# Refining a nanobody against a bacterial DUF4258 protein

The target is a bacterial protein containing a DUF4258 domain, and the sequence used here may be just one domain of it. The site lay across several of its strands, with neighboring loops and part of a helix, and offered both nonpolar and polar side chains. The binder was a 122-residue nanobody.

Target sequence: MKIQYSKHALAKIEERKIDKTLIERVLINAELTFYDIVNRTFVGISKVKIQEFETNLVVVYTKSEENFKIVTVYPCKNIEKEIKAKEKNRWIRI

Starting nanobody: QVQLQESGGGLVQAGDSLRLSCTTSGSIASFYLMGWFRQAPGEEREFGASILRSGSTNYADSVKGRFTISRDNAKNTVYLQMNSLKAEDTAVYYCAALEQDIDTGELRRFYWGQGTQVTVSS

In silico complex, binder last:
């Protein structure tokens, strides 16, 4: 498995002090996975712990065979609200 | 390229049933996901139902329990059985498909059909 990070994703990782091993876990075994039909990206979501706080990590990525490119990452407290908003016309559950 | 052809739309009364069909020009096996979206006048196109190659289905809350998505792989066709239709179900219904490259497994193009009008009168 080869993982590349966009400049934007690297900036978010450093800003939020996200452990890259958490991102790798989401790529391998996300609790929820969507396809974003607007951006043409995968969206993997799992509950994680970042700096003592429980949250949801949203990983936006593209994939070709075993090659992943991380487009962006962000923690999301209220993941249910995010999913409800995005599932209307953007995120397709896969 | 891939074409999706919807059929089965029309004018019905509230409480009626209607079955939409969507036939693909290529093999249905090339699609990881097929589904139905709908667009009411003045609104954004919204998710209705989806079916994965595996057979797993997903529904929007507004149609759950009334609509059923299914497919017939031999006919390269996906169906939407719509029961207990309501006026708010009035919309253009679009077939959709997410193509998967069979060699790499990469999800590629998302295709839309032309749409079929469903009108539910009170």
């Amino acid at each position: 498995m080869k993982i590349q990070y966009s400049k934007h994703a690297l900036a978010k990782i450093e800003e939020r002090k996200i452990d890259k091993t958490l991102i790798e876990r989401v790529l391998i075994n996300a609790e929820l996975t969507f396809y974003d039909i607007v951006n043409r990206t995968f969206v993997g979501i799992s509950k994680v712990k970042i700096q003592e706080f429980e949250t949801n990590l949203v990983v936006v990525y593209t994939k070709s065979e075993e090659n992943f490119k991380i487009v962006t990452v962000y923690p999301c407290k209220n993941i249910e609200k995010e999913i409800k908003a995005k599932e209307k016309n953007r995120w397709i559950r896969i | 390229q891939v074409q999706l052809q919807e059929s089965g739309g029309g004018l019905v009364q509230a409480g009626d049933s209607l079955r939409l069909s969507c036939t693909t020009s290529g093999s249905i096996a090339s699609f990881y996901l097929m589904g139905w979206f709908r667009q009411a006048p003045g609104e954004e196109r919204e998710f209705g139902a989806s079916i994965l190659r595996s057979g797993s289905t997903n529904y929007a809350d507004s149609v759950k329990g009334r609509f059923t998505i299914s497919r017939d792989n031999a006919k390269n066709t996906v169906y939407l059985q719509m029961n207990s239709l309501k006026a708010e179900d009035t919309a253009v219904y679009y077939c959709a498909a997410l193509e998967q490259d069979i060699d790499t497994g990469e999800l590629r193009r998302f295709y839309w059909g032309q749409g079929t009008q469903v009108t539910v009168s009170s």

Every structure and every statement about binding here comes from computation, not experiment. Residues are numbered sequentially along each chain, without an antibody numbering scheme.

At the start, the nanobody's CDR1 and CDR2 loops lay against the target's Ile92 and Ile94, while CDR3 reached across to the target's Tyr35, Ile37, Phe42 and Glu65. Framework residues added packing around the target's Ile37 and hydrogen bonds to its Lys88 and Asn89. In each round, a script made one or more replacements in the best nanobody so far, called the parent, and the variant was compared with that parent.

## Round 1: Glu106→Asp

With Glu106→Asp in CDR3, predicted binding was stronger. The glutamate had only grazed the target's Lys63 and Ser64. The aspartate settled against Ser64 and hydrogen-bonded to it and to the backbone of the target's Glu65. Aspartate carries the same charge on a side chain one carbon shorter, which probably placed its carboxylate at a better distance from these partners. This variant became the parent.

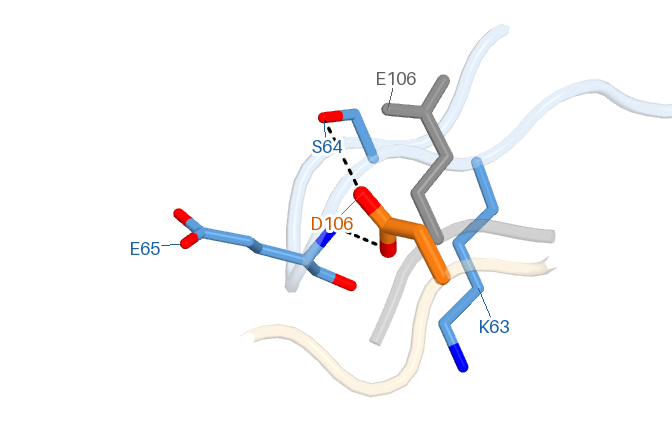
Glu106→Asp beside the target's Lys63, Ser64 and Glu65, with the old side chain in gray, the new one in orange and target residues in blue. The close-ups each come from a single predicted structure, whose polar contacts are dashed; some don't hold up in repeat predictions, and the text doesn't count them.

## Round 2: Asn58→Tyr

Replacing Asn58 in CDR2 with tyrosine left predicted binding about the same. The asparagine had hydrogen-bonded to the target's Glu87, whereas the tyrosine rested on the target's Arg93. An aromatic ring can lie comfortably along an arginine side chain, so one useful contact may have been traded for another. The parent kept Asn58.

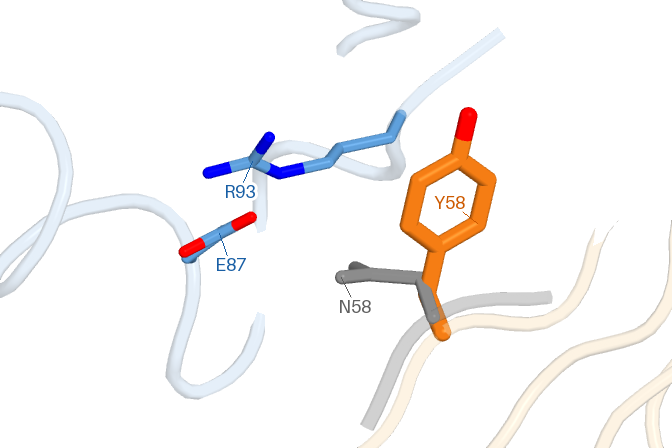
Asn58→Tyr with the target's Glu87 and Arg93.

## Round 3: Asp106→Lys

Asp106→Lys produced a large predicted loss. The aspartate's hold on the target's Ser64 and Glu65 disappeared, and the lysine merely brushed Lys63 and Ser64. Lysine cannot accept hydrogen bonds as a carboxylate does, and its positive charge may also have been unwelcome near the target's Lys63. Asp106 stayed.

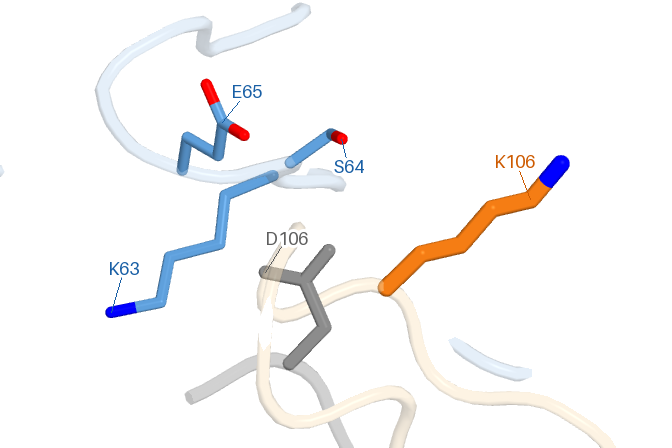
Asp106→Lys near the target's Lys63, Ser64 and Glu65.

## Round 4: Tyr32→Leu

The Tyr32→Leu variant, altered in CDR1, was a better predicted binder. Both side chains packed against the target's Ile94, so the contacts alone did not explain the gain. A smaller aliphatic group may fit the branched isoleucine more closely than a flat ring does. Leu32 joined Asp106 in the parent.

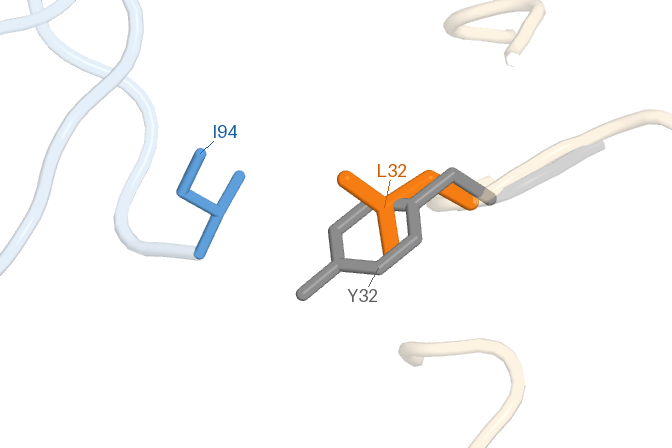
Tyr32→Leu next to the target's Ile94.

## Round 5: Leu107→Met

Computed binding held steady after Leu107→Met in CDR3. Like the leucine, the methionine lay against the target's Tyr35 and Phe42. These aromatic residues apparently accepted either nonpolar side chain, and the parent was unchanged.

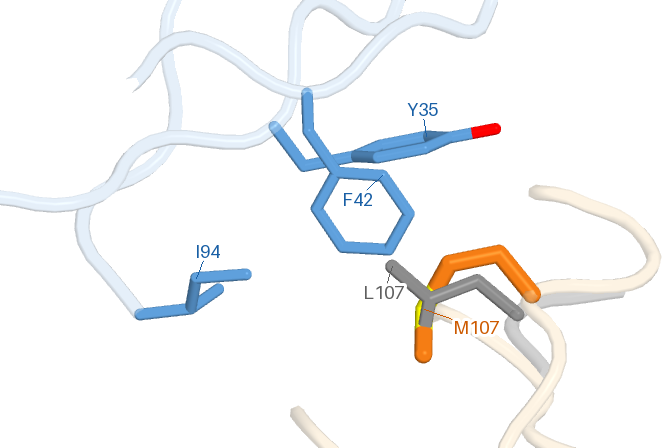
Leu107→Met with the target's Tyr35, Phe42 and Ile94.

## Round 6: Asp106→Phe

Asp106→Phe was predicted to impair binding. The ring still touched the target's Ser64, but it could not make the aspartate's hydrogen bonds, and the nanobody's Thr104 also lost contact with the target's Glu65. Covering this polar spot with a nonpolar group seemed a poor substitute for bonding to it. The replacement was discarded.

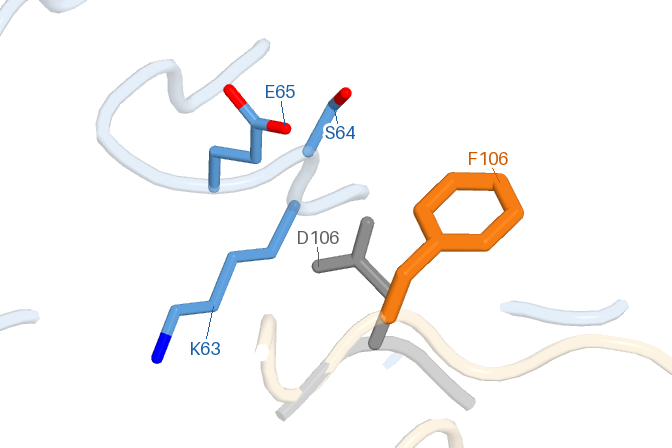
Asp106→Phe beside the target's Lys63, Ser64 and Glu65.

## Round 7: Phe110→Leu

Phe110→Leu in CDR3 brought neither a predicted gain nor a loss. The phenylalanine had spanned the target's Ile37 and Ile92, while the smaller leucine reached only Ile37. The contact with Ile92 thus appeared dispensable in this parent, which retained Phe110.

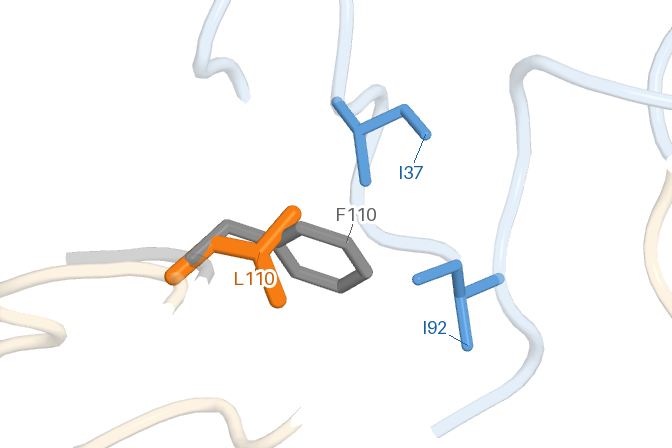
Phe110→Leu with the target's Ile37 and Ile92.

## Round 8: Thr104→Ile and Leu107→Lys

Together, Thr104→Ile and Leu107→Lys made little difference to predicted binding. The interface nevertheless shifted considerably. Ile104 found no stable partner where threonine had touched the target's Glu65. Lys107 left the target's Tyr35 and Phe42 for its Arg40, and Asp106 lost its hold on the target's Ser64 and Glu65.

Elsewhere, the nanobody's Leu32 and Arg108 picked up the target's Phe42, and its Asn58 met the target's Arg93. These new contacts may have offset the losses, so an even result did not mean that the original contacts were unimportant. Neither replacement was kept.

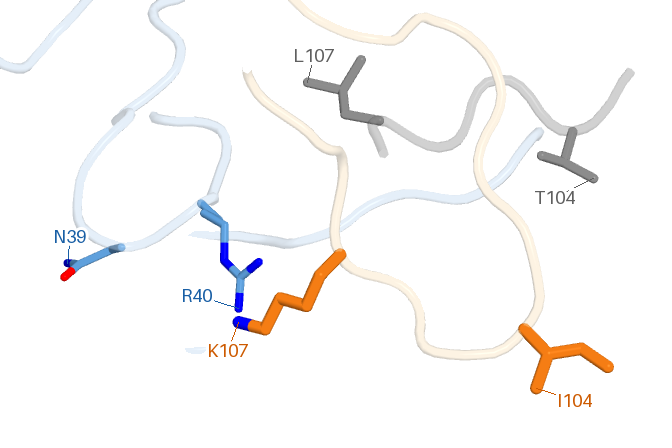
Thr104→Ile and Leu107→Lys near the target's Asn39 and Arg40, with the old binder laid onto the new pose.

## Round 9: Asn58→Tyr

Tested again, now in a parent carrying Leu32, Asn58→Tyr left computed binding essentially level. As before, a hydrogen bond to the target's Glu87 gave way to packing on its Arg93. The repeat supported the idea of an even exchange, and Asn58 remained.

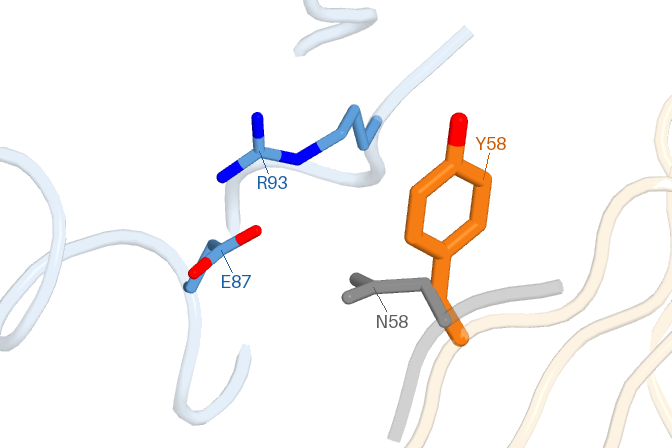
Asn58→Tyr in the Leu32 parent, with the target's Glu87 and Arg93.

## Round 10: Leu52→Met

The Leu52→Met variant, altered in CDR2, was about as good a predicted binder as its parent. Methionine took over leucine's contact with the target's Ile94, but the nanobody's Leu32 no longer touched that residue. The two positions shared a partner, and the longer methionine may have covered it at Leu32's expense. Leu52 was retained.

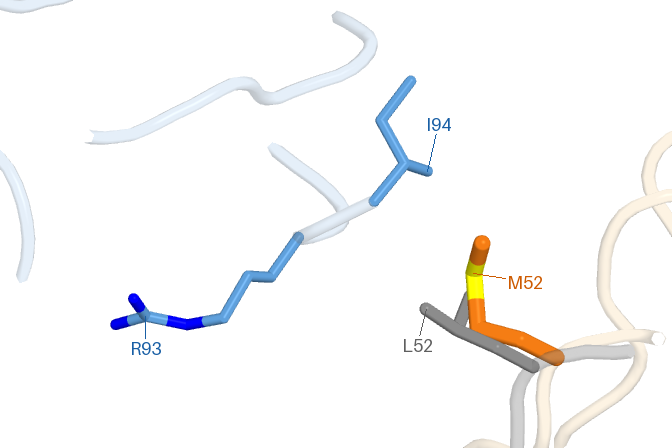
Leu52→Met beside the target's Arg93 and Ile94.

## Round 11: Thr104→Ser

Predicted binding was little changed by Thr104→Ser. Threonine had rested against the target's Glu65, and serine, lacking its methyl group, made only glancing contact. That packing probably contributed little on its own. The parent kept Thr104.

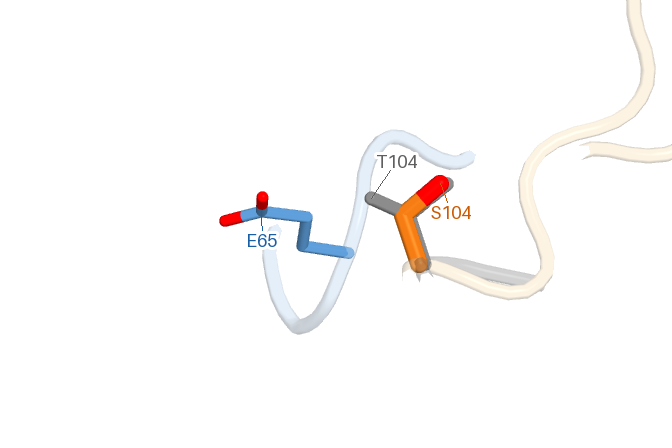
Thr104→Ser next to the target's Glu65.

## Round 12: Leu33→Val and Leu107→Ile

Combining Leu33→Val in CDR1 with Leu107→Ile gave a predicted gain. Each new side chain kept its predecessor's partners: the target's Ile92 for Val33, and its Tyr35 and Phe42 for Ile107. Meanwhile, the nanobody's Phe37 and Phe110 lost contact with Ile92.

No new contact accounted for the improvement. Valine and isoleucine both branch close to the backbone, which restricts their motion and might have refined the fit. Neither replacement was tested alone, so the credit belonged to the pair, and both entered the parent.

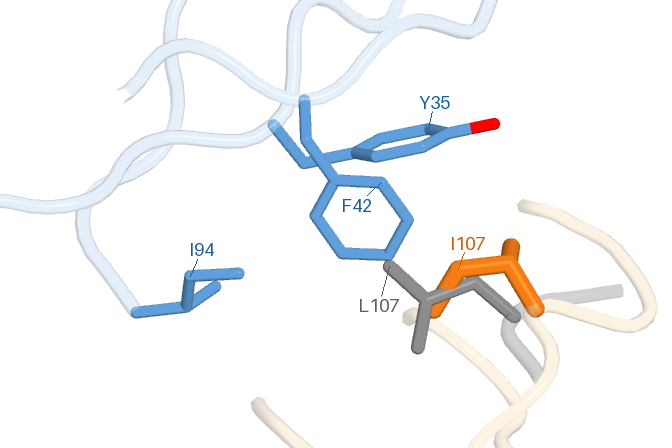
Leu107→Ile with the target's Tyr35, Phe42 and Ile94.

## Round 13: Leu32→Phe

Computed binding went down with Leu32→Phe. The phenylalanine still lay against the target's Ile94, as leucine and the original tyrosine had. Leucine had now outperformed both aromatic residues, suggesting that the ring's size or shape mattered, and not just tyrosine's hydroxyl. Leu32 stayed.

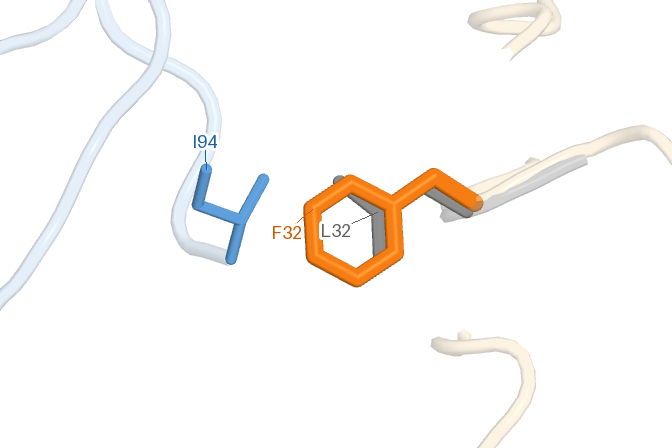
Leu32→Phe against the target's Ile94.

## Round 14: Leu98→Glu

Leu98→Glu in CDR3 made a far poorer predicted binder. Leucine had packed against the target's Tyr35, but the variant could not be placed on the target with confidence, so its contacts were unknown. A likely reason was the cost of burying a charge where a nonpolar side chain had met an aromatic ring. The parent kept Leu98.

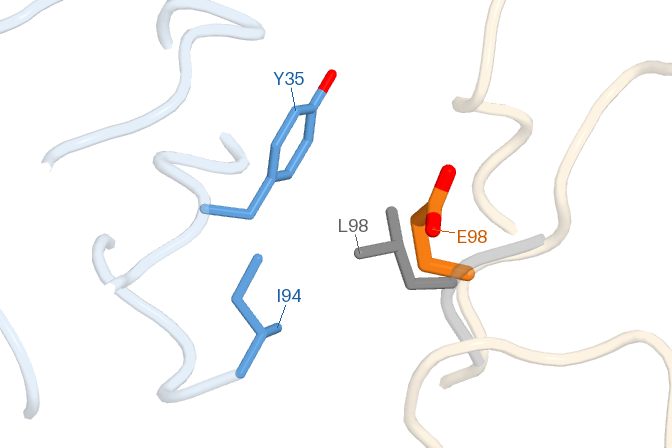
Leu98→Glu near the target's Tyr35 and Ile94, with the variant laid onto the earlier design's pose.

## Round 15: Leu98→Val and Phe110→Met

With Leu98→Val and Phe110→Met, predicted binding was much weaker. Val98 still touched the target's Tyr35, and Met110 still touched its Ile37. In the nanobody's framework, Phe37 regained the target's Ile92, while Glu46 lost a contact it had been making with the target's Lys88.

These modest shifts did not readily explain so large a loss. A shorter side chain at 98 and a more flexible one at 110 may have loosened the packing, but their effects could not be separated. Both were dropped.

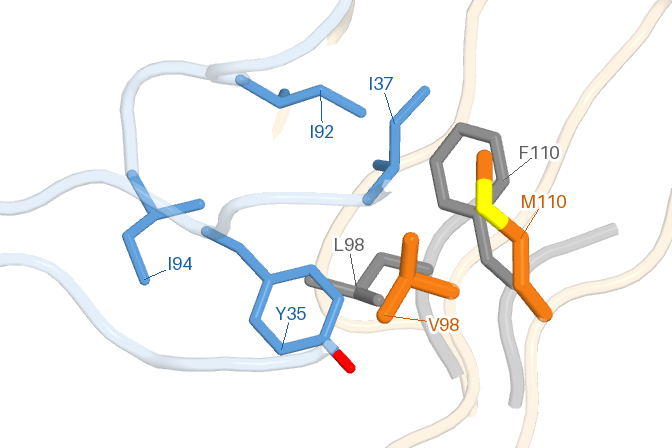
Leu98→Val and Phe110→Met with the target's Tyr35, Ile37, Ile92 and Ile94.

## Round 16: Ile107→Leu and Phe110→Leu

The pair Ile107→Leu and Phe110→Leu was predicted to impair binding. Leu107 kept the contacts with the target's Tyr35 and Phe42, Leu110 kept the one with its Ile37, and the nanobody's Phe37 again reached the target's Ile92, so no lost contact explained the result. Phe110→Leu had been neutral in round 7, which hinted that giving up Ile107 was costly. However, that earlier parent lacked Val33, and Leu110 might behave differently here. The parent stood.

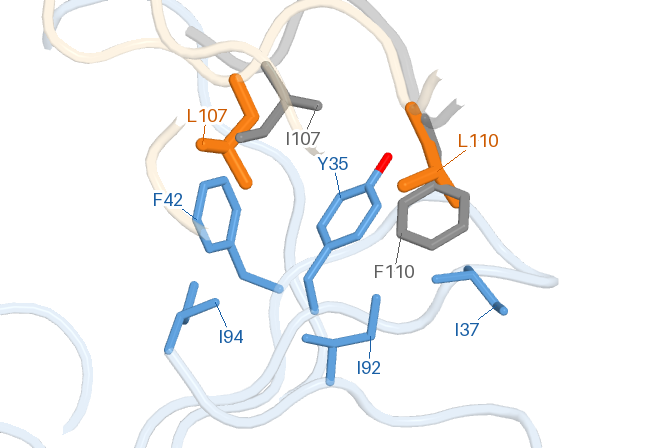
Ile107→Leu and Phe110→Leu with the target's Tyr35, Ile37, Phe42, Ile92 and Ile94.

## The final design

The best design was the round 12 variant, carrying Tyr32→Leu, Leu33→Val, Glu106→Asp and Leu107→Ile. Its predicted binding was far stronger than the starting nanobody's, and its interface was modelled with confidence. In that model, Asp106 still packed against the target's Ser64 and bonded to its Glu65 backbone, although the hydrogen bond to Ser64 was no longer seen.

Final nanobody: QVQLQESGGGLVQAGDSLRLSCTTSGSIASFLVMGWFRQAPGEEREFGASILRSGSTNYADSVKGRFTISRDNAKNTVYLQMNSLKAEDTAVYYCAALEQDIDTGDIRRFYWGQGTQVTVSS

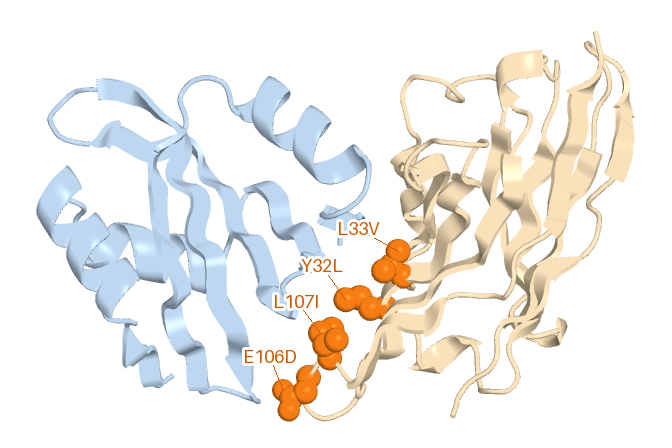
The final complex, with the target in pale blue, the nanobody in pale orange and the side chains that differ from the start as orange spheres.

## What this target wants from a binder

The predictions favored well-fitted nonpolar side chains over the target's hydrophobic surface. The nanobody's Leu32 and Leu52 covered the target's Ile94, Val33 met Ile92, Leu98 lay on Tyr35, and Ile107 spanned Tyr35 and Phe42, with Val33 and Ile107 favored as a pair. The target's Ile37 was covered by the nanobody's Phe37, Phe110 and Trp112.

At the polar edge, the predictions favored a short, acidic side chain at binder position 106, beside the target's Ser64 and Glu65. Framework hydrogen bonds from Glu44 to the target's Asn89, and from the Phe47 backbone to that of its Lys88, were present at both start and finish but were never tested directly. Binder positions 52, 58 and 104 tolerated the alternatives tried.

The predictions argued against an aromatic ring at binder position 32, lysine or phenylalanine at 106, and glutamate at 98. They also disfavored replacing Phe110 together with Leu98 or Ile107, even though the nonpolar substitutes tried touched the same target residues.